Changes to a minibinder against a DUF5333 domain-containing protein

The target was a DUF5333 domain-containing protein, with this sequence: MTSTLMTSARMSLAALLLGAPAYATTLADDAVVFDSMVQSVVVTEVVGGCPAISVNQRRMNRLTKKMMKQISRSGYSTGQIMLLRDEAYLARIAVAADEFYRANGVVEKNESALCALGKSEIAGRTPIGKLLQE

The starting minibinder had this sequence: MTKEEKAKILDEELNKATQAFNAASQRATLIFRKSRKSGSRSEREEEEWRNLREQMDKFVEELLKLKEELKKLQ

Predicted structure:
């Protein structure tokens, strides 16, 4: 009984998650695109607030290329791409950036906090840290 | 058209899209601060939203150009 139920539930979840809903989402729900936008916002804020840190432009270009490959491979329509300029989408990016700052102990985005965050990200070789350089 | 010519065109469009993306990202900081504070905006804040929308329109335009170039190269 438990073995049959667990097998049936797992097969149903896997089939539904892998097959049907992935292509019902808009470009605005694409995790690769969303994460790239959030990373870019955080990078922009760190560089703007910390004079000792600059953008790694070559790696920033690579992030853009990854995003464009995702869009190209996924076949999103013109209408779906237009959703990226919607205020609701941009607000979601702002919320995610806020959550990132909170998770990393940044309460106020002053120079000291942003420099410490940027240096920690660089030292940790995180996705954001790879987009920064001292 | 050769593979080398296709790759050059794609690289040029990618560079344009990257510049537009960076410009849009700088403007997104303004939305982050303003959108979270209030349900209404002053006239100055409305102008800032119009400017941001212009930057996002440019970014979307460059994305659409790049997508079209990819279609031509297939």

All structures and effects on binding described here are a model's predictions, presumably reasonable guesses, and none was measured.

The first variant changed binder leucine 14 to methionine and was predicted to preserve the affinity of the starting design, our initial baseline. Leu14, on the first helix, lay against target Lys65 and Met68, whereas Met14 kept only Met68. Another greasy side chain of similar size apparently served as well, but with no gain, leucine stayed.

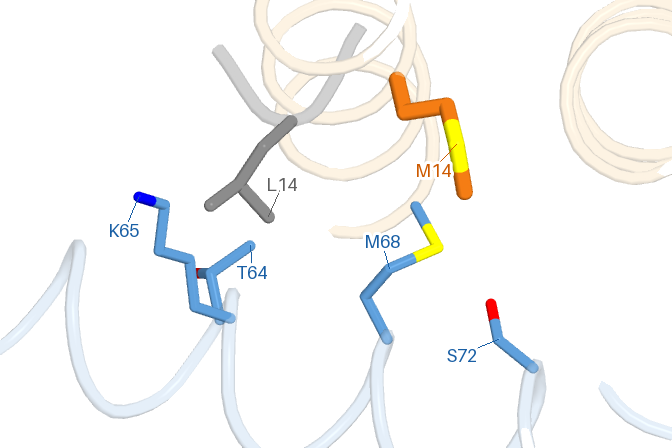
Leucine 14 to methionine beside target Lys65 and Met68, with the old side chain in gray, the new one in orange and target residues in blue. Throughout, dashed lines are the polar contacts of just the one model drawn; the description keeps to bonds found in a majority of the models.

Predicted binding after changing threonine 18 to aspartate was worse than that of the baseline. Binder Thr18, a turn further along, had rested on target Thr64, and the variant could not be placed reliably. I suspect that a carboxylate, which is costly to take out of water, suited this packed site poorly.

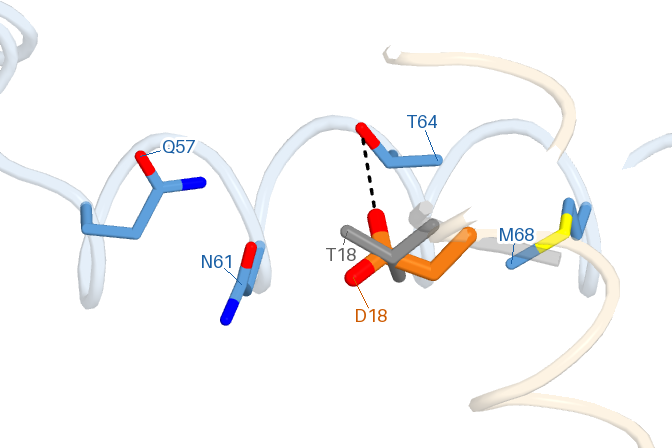
Threonine 18 to aspartate, with target Asn61, Thr64 and Met68.

The model estimated that changing arginine 41 to alanine diminished binding. Arg41, in the binder's connecting loop, had formed a salt bridge with target Glu87. Alanine cannot do that, which may explain the drop, although the variant gave no dependable pose to check.

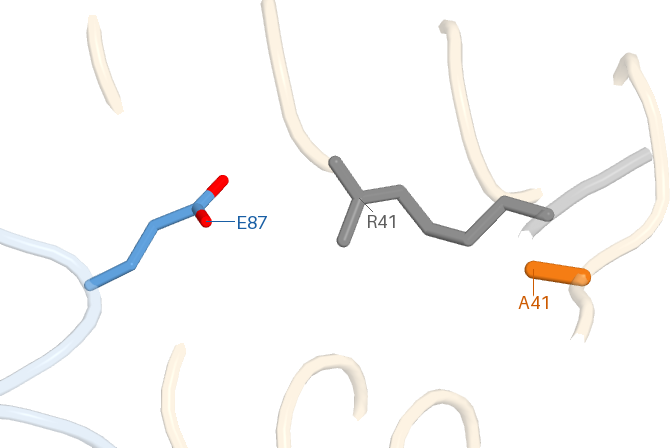
Arginine 41 to alanine near target Glu87, with the variant laid onto the earlier design's pose.

Changing arginine 36 to lysine left predicted binding about the same. Arg36, late in the binder's first helix, had only grazed target Ala94, Val95 and Asp98, and Lys36 found no consistent partner. Binder Ala17, Phe21 and Thr29 picked up packing on target Met68, Thor64 and Thr44, respectively, without evident benefit, so the starting design remained the baseline.

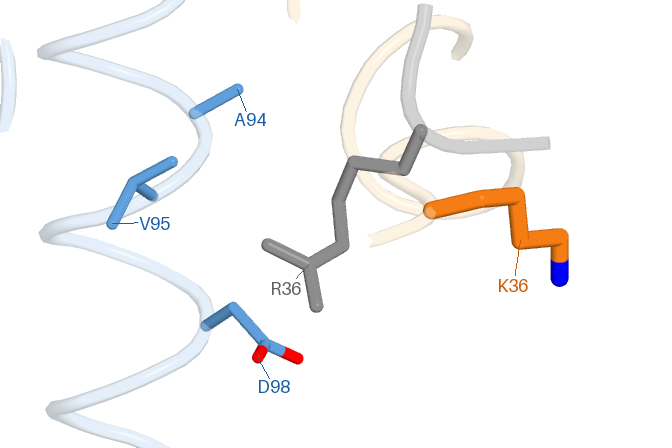
Arginine 36 to lysine, with target Ala94, Val95 and Asp98.

Together, alanine 17 to lysine and phenylalanine 32 to arginine rendered the binder less sticky in the model. Neither first-helix position had held a steady target contact, and the variant's placement was uncertain. The contacts therefore did not explain the loss, and neither new positive charge could be blamed alone.

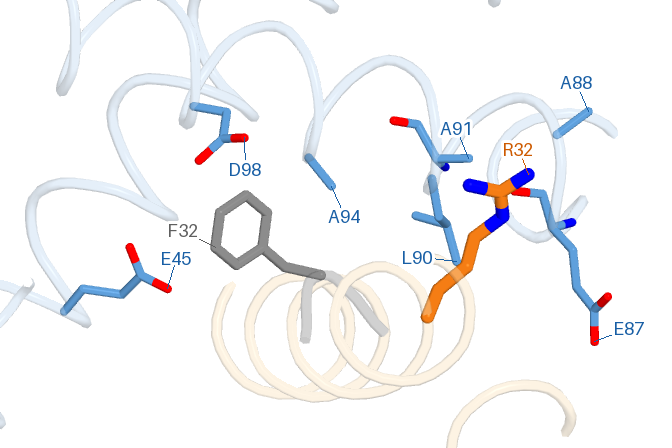
Phenylalanine 32 to arginine near target Glu87, Leu90, Ala91 and Ala94, with the variant laid onto the earlier design's pose.

The model's guess was that serine 25 to tyrosine left binding essentially unchanged. Ser25, midway along the binder's first helix, had no regular partner. The tyrosine reached target Met37, Leu84 and Leu90 and hydrogen bonded to the Leu84 backbone, while binder Arg33 gained packing on target Glu45. The contacts gave no reason why this extra reach brought no advantage, and the change was not kept.

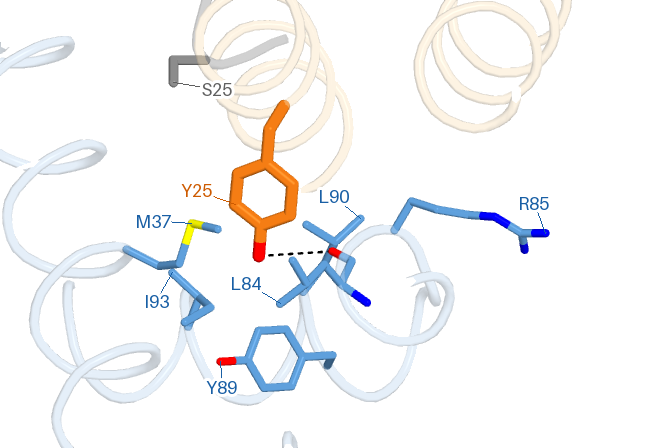
Serine 25 to tyrosine among target Met37, Leu84 and Leu90, with the old binder laid onto the new pose.

Methionine 56 to serine with leucine 66 to lysine, both on the second helix, was predicted to reduce affinity. Binder Met56 had leaned on target Arg85, whereas Leu66 had no steady contact, and the variant settled into no trustworthy pose. Serine may have been too short to pack against the arginine, but the lysine could also have contributed.

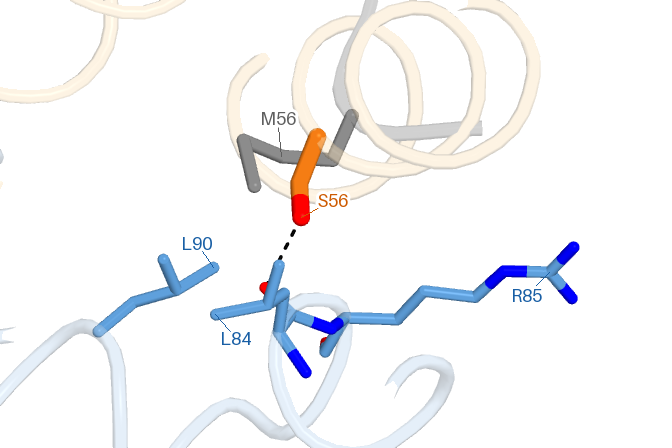
Methionine 56 to serine, with target Leu84, Arg85 and Leu90.

Modelled binding after changing glutamine 26 to serine was better than that of the baseline. Gln26, on the binder's first helix, had touched target Thr44. Ser26 touched both Thr44 and Val41, and binder Gln19 gained a hydrogen bond to target Asn61. The smaller side chain probably let the helix sit more snugly. This variant became the baseline.

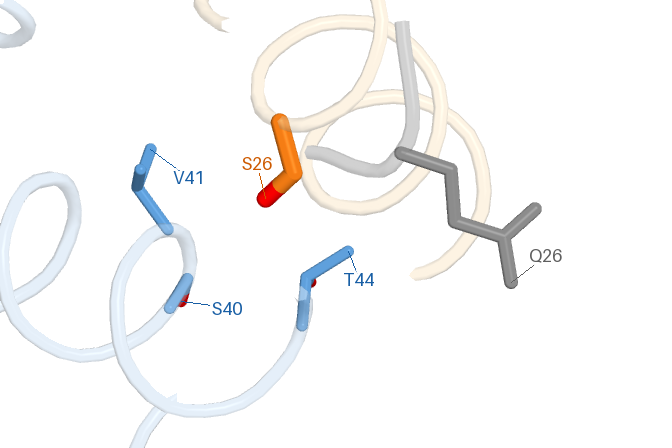
Glutamine 26 to serine, with target Ser40, Val41 and Thr44.

The model estimated that leucine 14 to histidine with phenylalanine 21 to histidine diminished binding. In the baseline, binder Leu14 contacted target Met68, and binder Phe21 sat among target Met37, Met67 and Leu84. The variant had no reliable pose. Polar imidazoles were plausibly poor partners for so hydrophobic a surface, though the two changes could not be separated, and both were dropped.

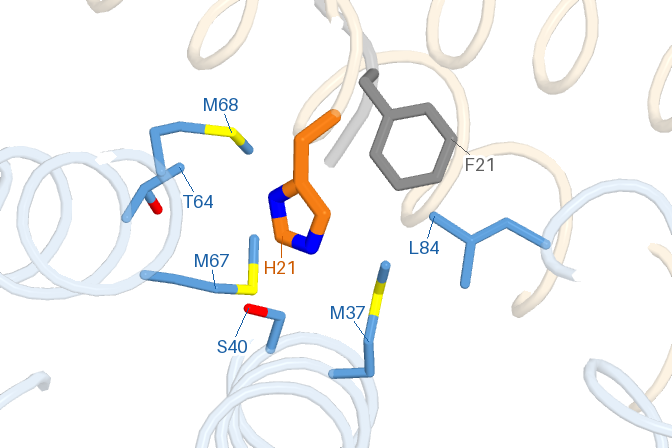
Phenylalanine 21 to histidine, with target Met37, Met67, Met68 and Leu84.

Changing asparagine 15 to glutamate improved predicted binding. On the binder's first helix, Asn15 had just brushed target Thr64, Lys65 and Met68, and Glu15 did the same, also skimming Asn61. Elsewhere, binder Leu30 gained packing on target Val41 and Thr44, and binder Lys67 on target Ile81. The bridge from binder Arg41 to target Glu87 disappeared, as did the packing of binder Arg53 on target Arg85. Attraction to the nearby Lys65 may have helped, but such light contacts did not settle the cause. Glu15 was carried forward.

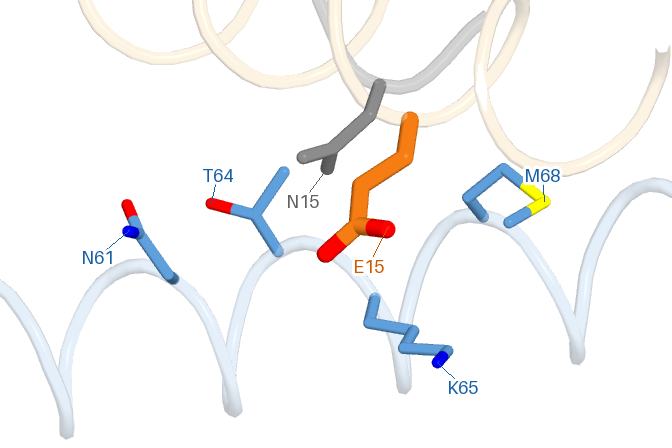
Asparagine 15 to glutamate, with target Asn61, Thr64, Lys65 and Met68.

Aspartate 11 to phenylalanine with phenylalanine 32 to lysine rendered the modelled binder far less sticky. Binder Asp11 had been at the fringe of target Lys65 and Met68, while binder Phe32 by now lay against target Glu87 and Ala91. No convincing pose emerged. Both variants that put a positive charge in place of Phe32 thus lost ground, suggesting that the ring mattered, but each carried a second change.

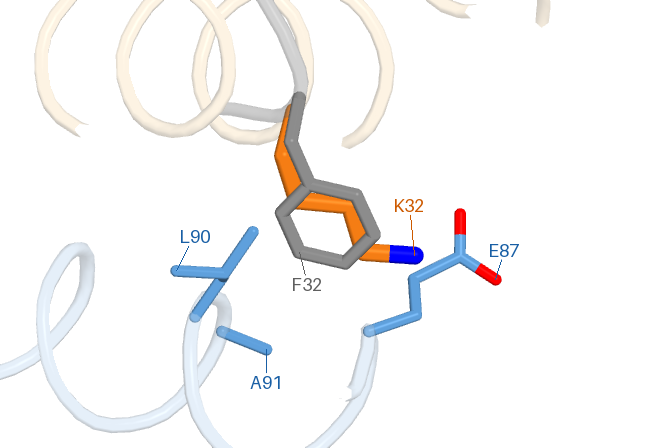
Phenylalanine 32 to lysine, with target Glu87, Leu90 and Ala91.

The model's guess was that tryptophan 49 to tyrosine strengthened binding greatly. Trp49, early in the binder's second helix, had packed against target Glu87 and Leu90, whereas Tyr49 hydrogen bonded to Glu87. A smaller ring tipped with a hydroxyl donor seemed a better match for that glutamate, which had lost its bridge to binder Arg41. Tyr49 joined the baseline.

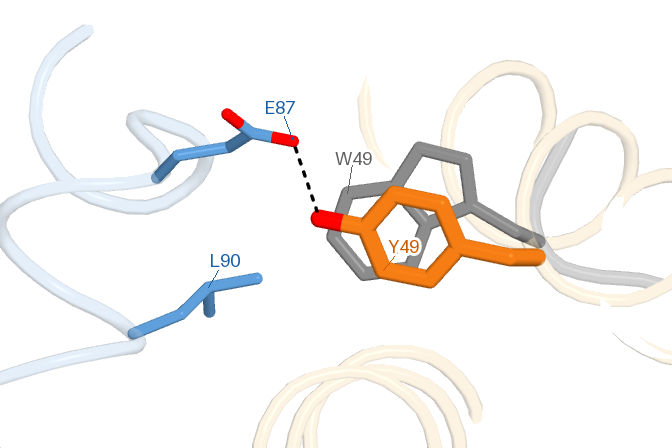
Tryptophan 49 to tyrosine, with target Glu87 and Leu90.

Asparagine 22 to methionine with lysine 67 to valine was predicted to enhance affinity. On the binder's first helix, Asn22 had hydrogen bonded to target Ser40. Met22 instead spread across target Ser36, Met37, Leu63, Thr64 and Met67, and binder Ser26 took over the bond to Ser40. Late in the second helix, binder Val67 kept the lysine's contact with target Ser72 but not with Ile81. Filling a largely hydrophobic hollow was an appealing explanation, though neither change was tried alone. Both were kept.

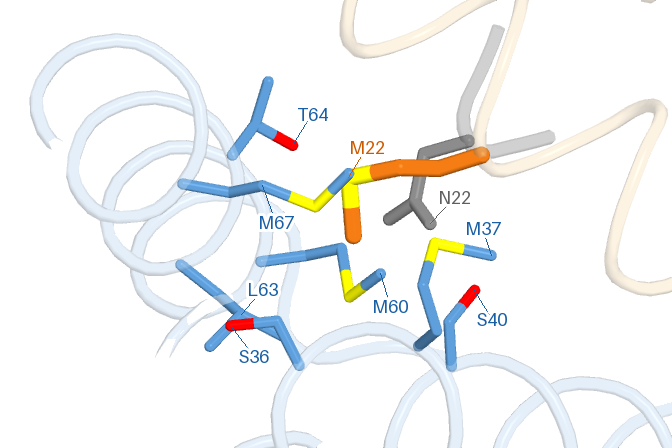
Asparagine 22 to methionine, with target Ser36, Met37, Ser40, Leu63, Thor64 and Met67.

Computed binding after changing methionine 22 to glutamine was on par with that of the new baseline. Gln22 still packed against target Met37 and Met67, gave up Leu63, touched Ser40, and hydrogen bonded to Thr64 and to both the side chain and backbone of Ser36. Binder Arg33 also reached target Tyr101. The hollow's polar rim apparently let an amide of similar length make up for being less greasy. Met22 stayed.

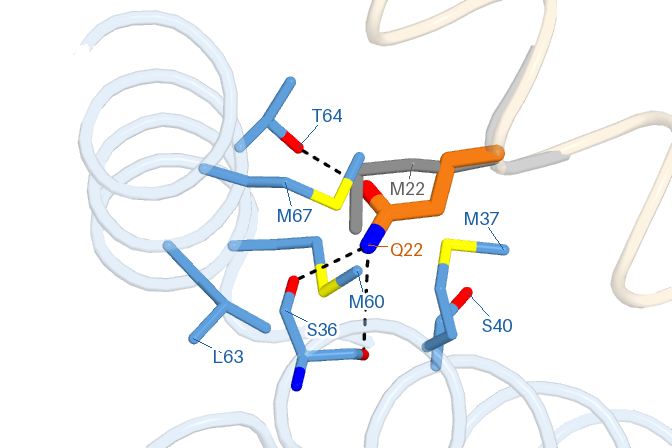
Methionine 22 to glutamine, with target Ser36, Met37, Ser40, Thr64 and Met67.

The model estimated that methionine 56 to glutamine did not appreciably change binding. Binder Met56 had rested on target Arg85 and Leu90, while Gln56 only skimmed Leu84 and Leu90. Binder Phe32, Arg33 and Arg53 gained packing on target Ala94, Tyr101 and Leu90, respectively, as binder Leu30 lost Val41 and Arg33 lost its packing on Asp98. The methionine's contacts thus seemed dispensable here, a caution against blaming the earlier serine change alone. The baseline kept Met56.

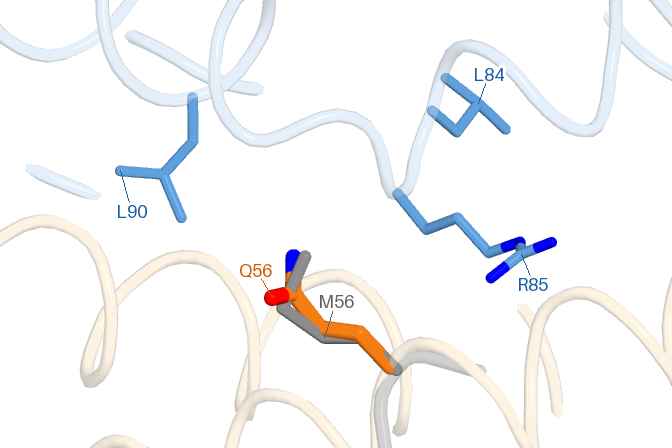
Methionine 56 to glutamine, with target Leu84, Arg85 and Leu90.

After changing serine 26 to alanine, predicted binding was essentially unchanged. Ala26 lost the hydrogen bond to target Ser40 but packed against both Ser40 and Val41, while binder Met22 lost touch with target Met37. Since serine had beaten glutamine and alanine matched serine, small size probably counted for more than the hydroxyl. Ser26 was retained.

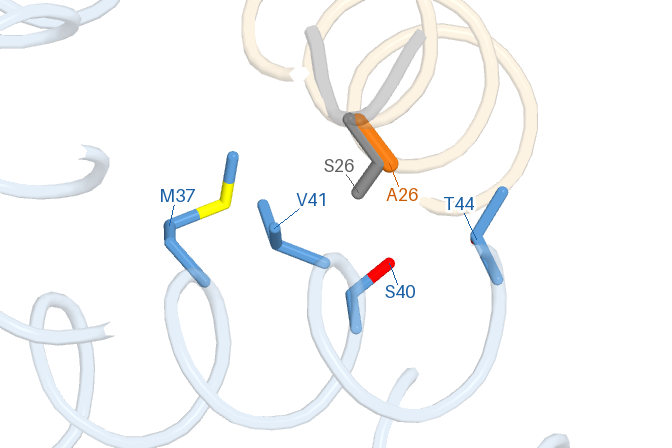
Serine 26 to alanine, with target Met37, Ser40, Val41 and Thr44.

Arginine 33 to leucine with glutamate 54 to glycine rendered the binder stickier in the model. Arg33, on the binder's first helix, had formed salt bridges with target Glu45 and Asp98 and packed against Ala94, Asp98 and the like-charged Lys109. Leu33 kept only the packing on Ala94 and Asp98. Position 54, on the second helix, had no steady target contact before or after. Binder Asp11 gained a salt bridge with target Arg73, and binder Phe32 reached Ala94. Relief of the repulsion may have offset the lost bridges, but the glycine's share was unknown. Both changes were kept.

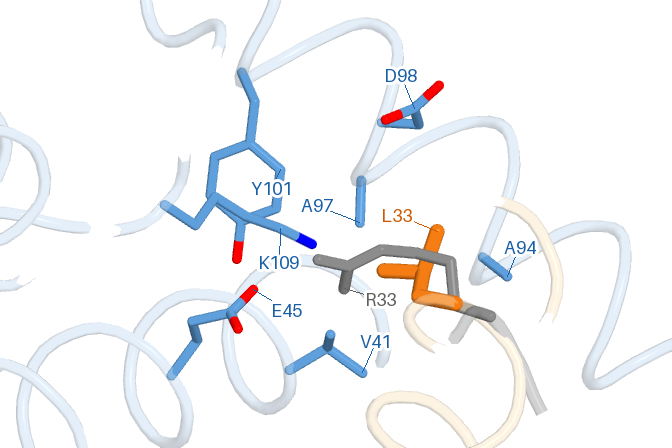
Arginine 33 to leucine, with target Glu45, Ala94, Asp98 and Lys109.

That variant was the best overall and was predicted to bind far better than the start, with a confidently modelled interface. It carried Glu15, Met22, Ser26, Leu33, Tyr49, Gly54 and Val67, in this sequence: MTKEEKAKILDEELEKATQAFMAASSRATLIFLKSRKSGSRSEREEEEYRNLRGQMDKFVEELLKLVEELKKLQ

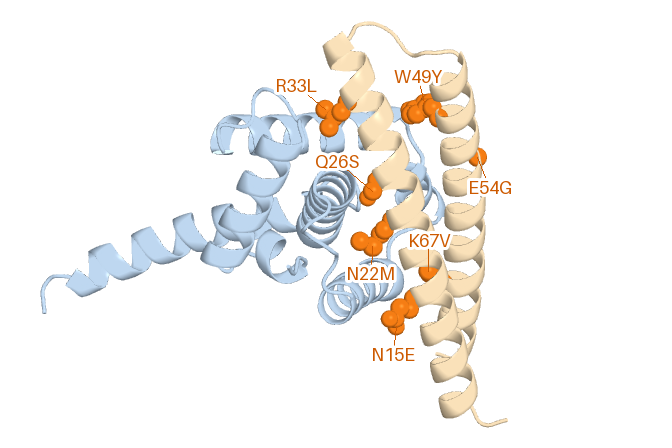
The whole final complex, with the target in pale blue, the binder in pale orange and side chains that differ from the start as orange spheres.

The predictions favored a first helix that presented mostly nonpolar side chains to the methionine-rich patch around target Met37, Thr64, Met67 and Met68. Binder Leu14, Thr18, Phe21 and Met22 covered it, with methionine tolerated at 14 and glutamine at 22. They also favored glutamate at 15, beside target Lys65, and a small residue at 26, facing target Ser40 and Val41. Further along, binder Thr29, Leu30, Phe32 and Leu33 provided uncharged packing over target Val41, Thr44 and the stretch from Glu87 to Asp98.

On the second helix, the clearest preference was for tyrosine at 49, hydrogen bonding to target Glu87. Binder Arg53, Met56 and Asp57 gathered around target Arg85, and the aliphatic Val60, Leu64 and Val67 around target Ile81, although most of these positions were never varied. The predictions argued against aspartate at 18 and against removing Arg41 while it still bridged to Glu87. Less directly, through paired changes, they disfavored histidines at 14 and 21, a positive charge at 32, and serine at 56 with lysine at 66. Simply adding contacts, as tyrosine at 25 did, was not enough to improve predicted binding.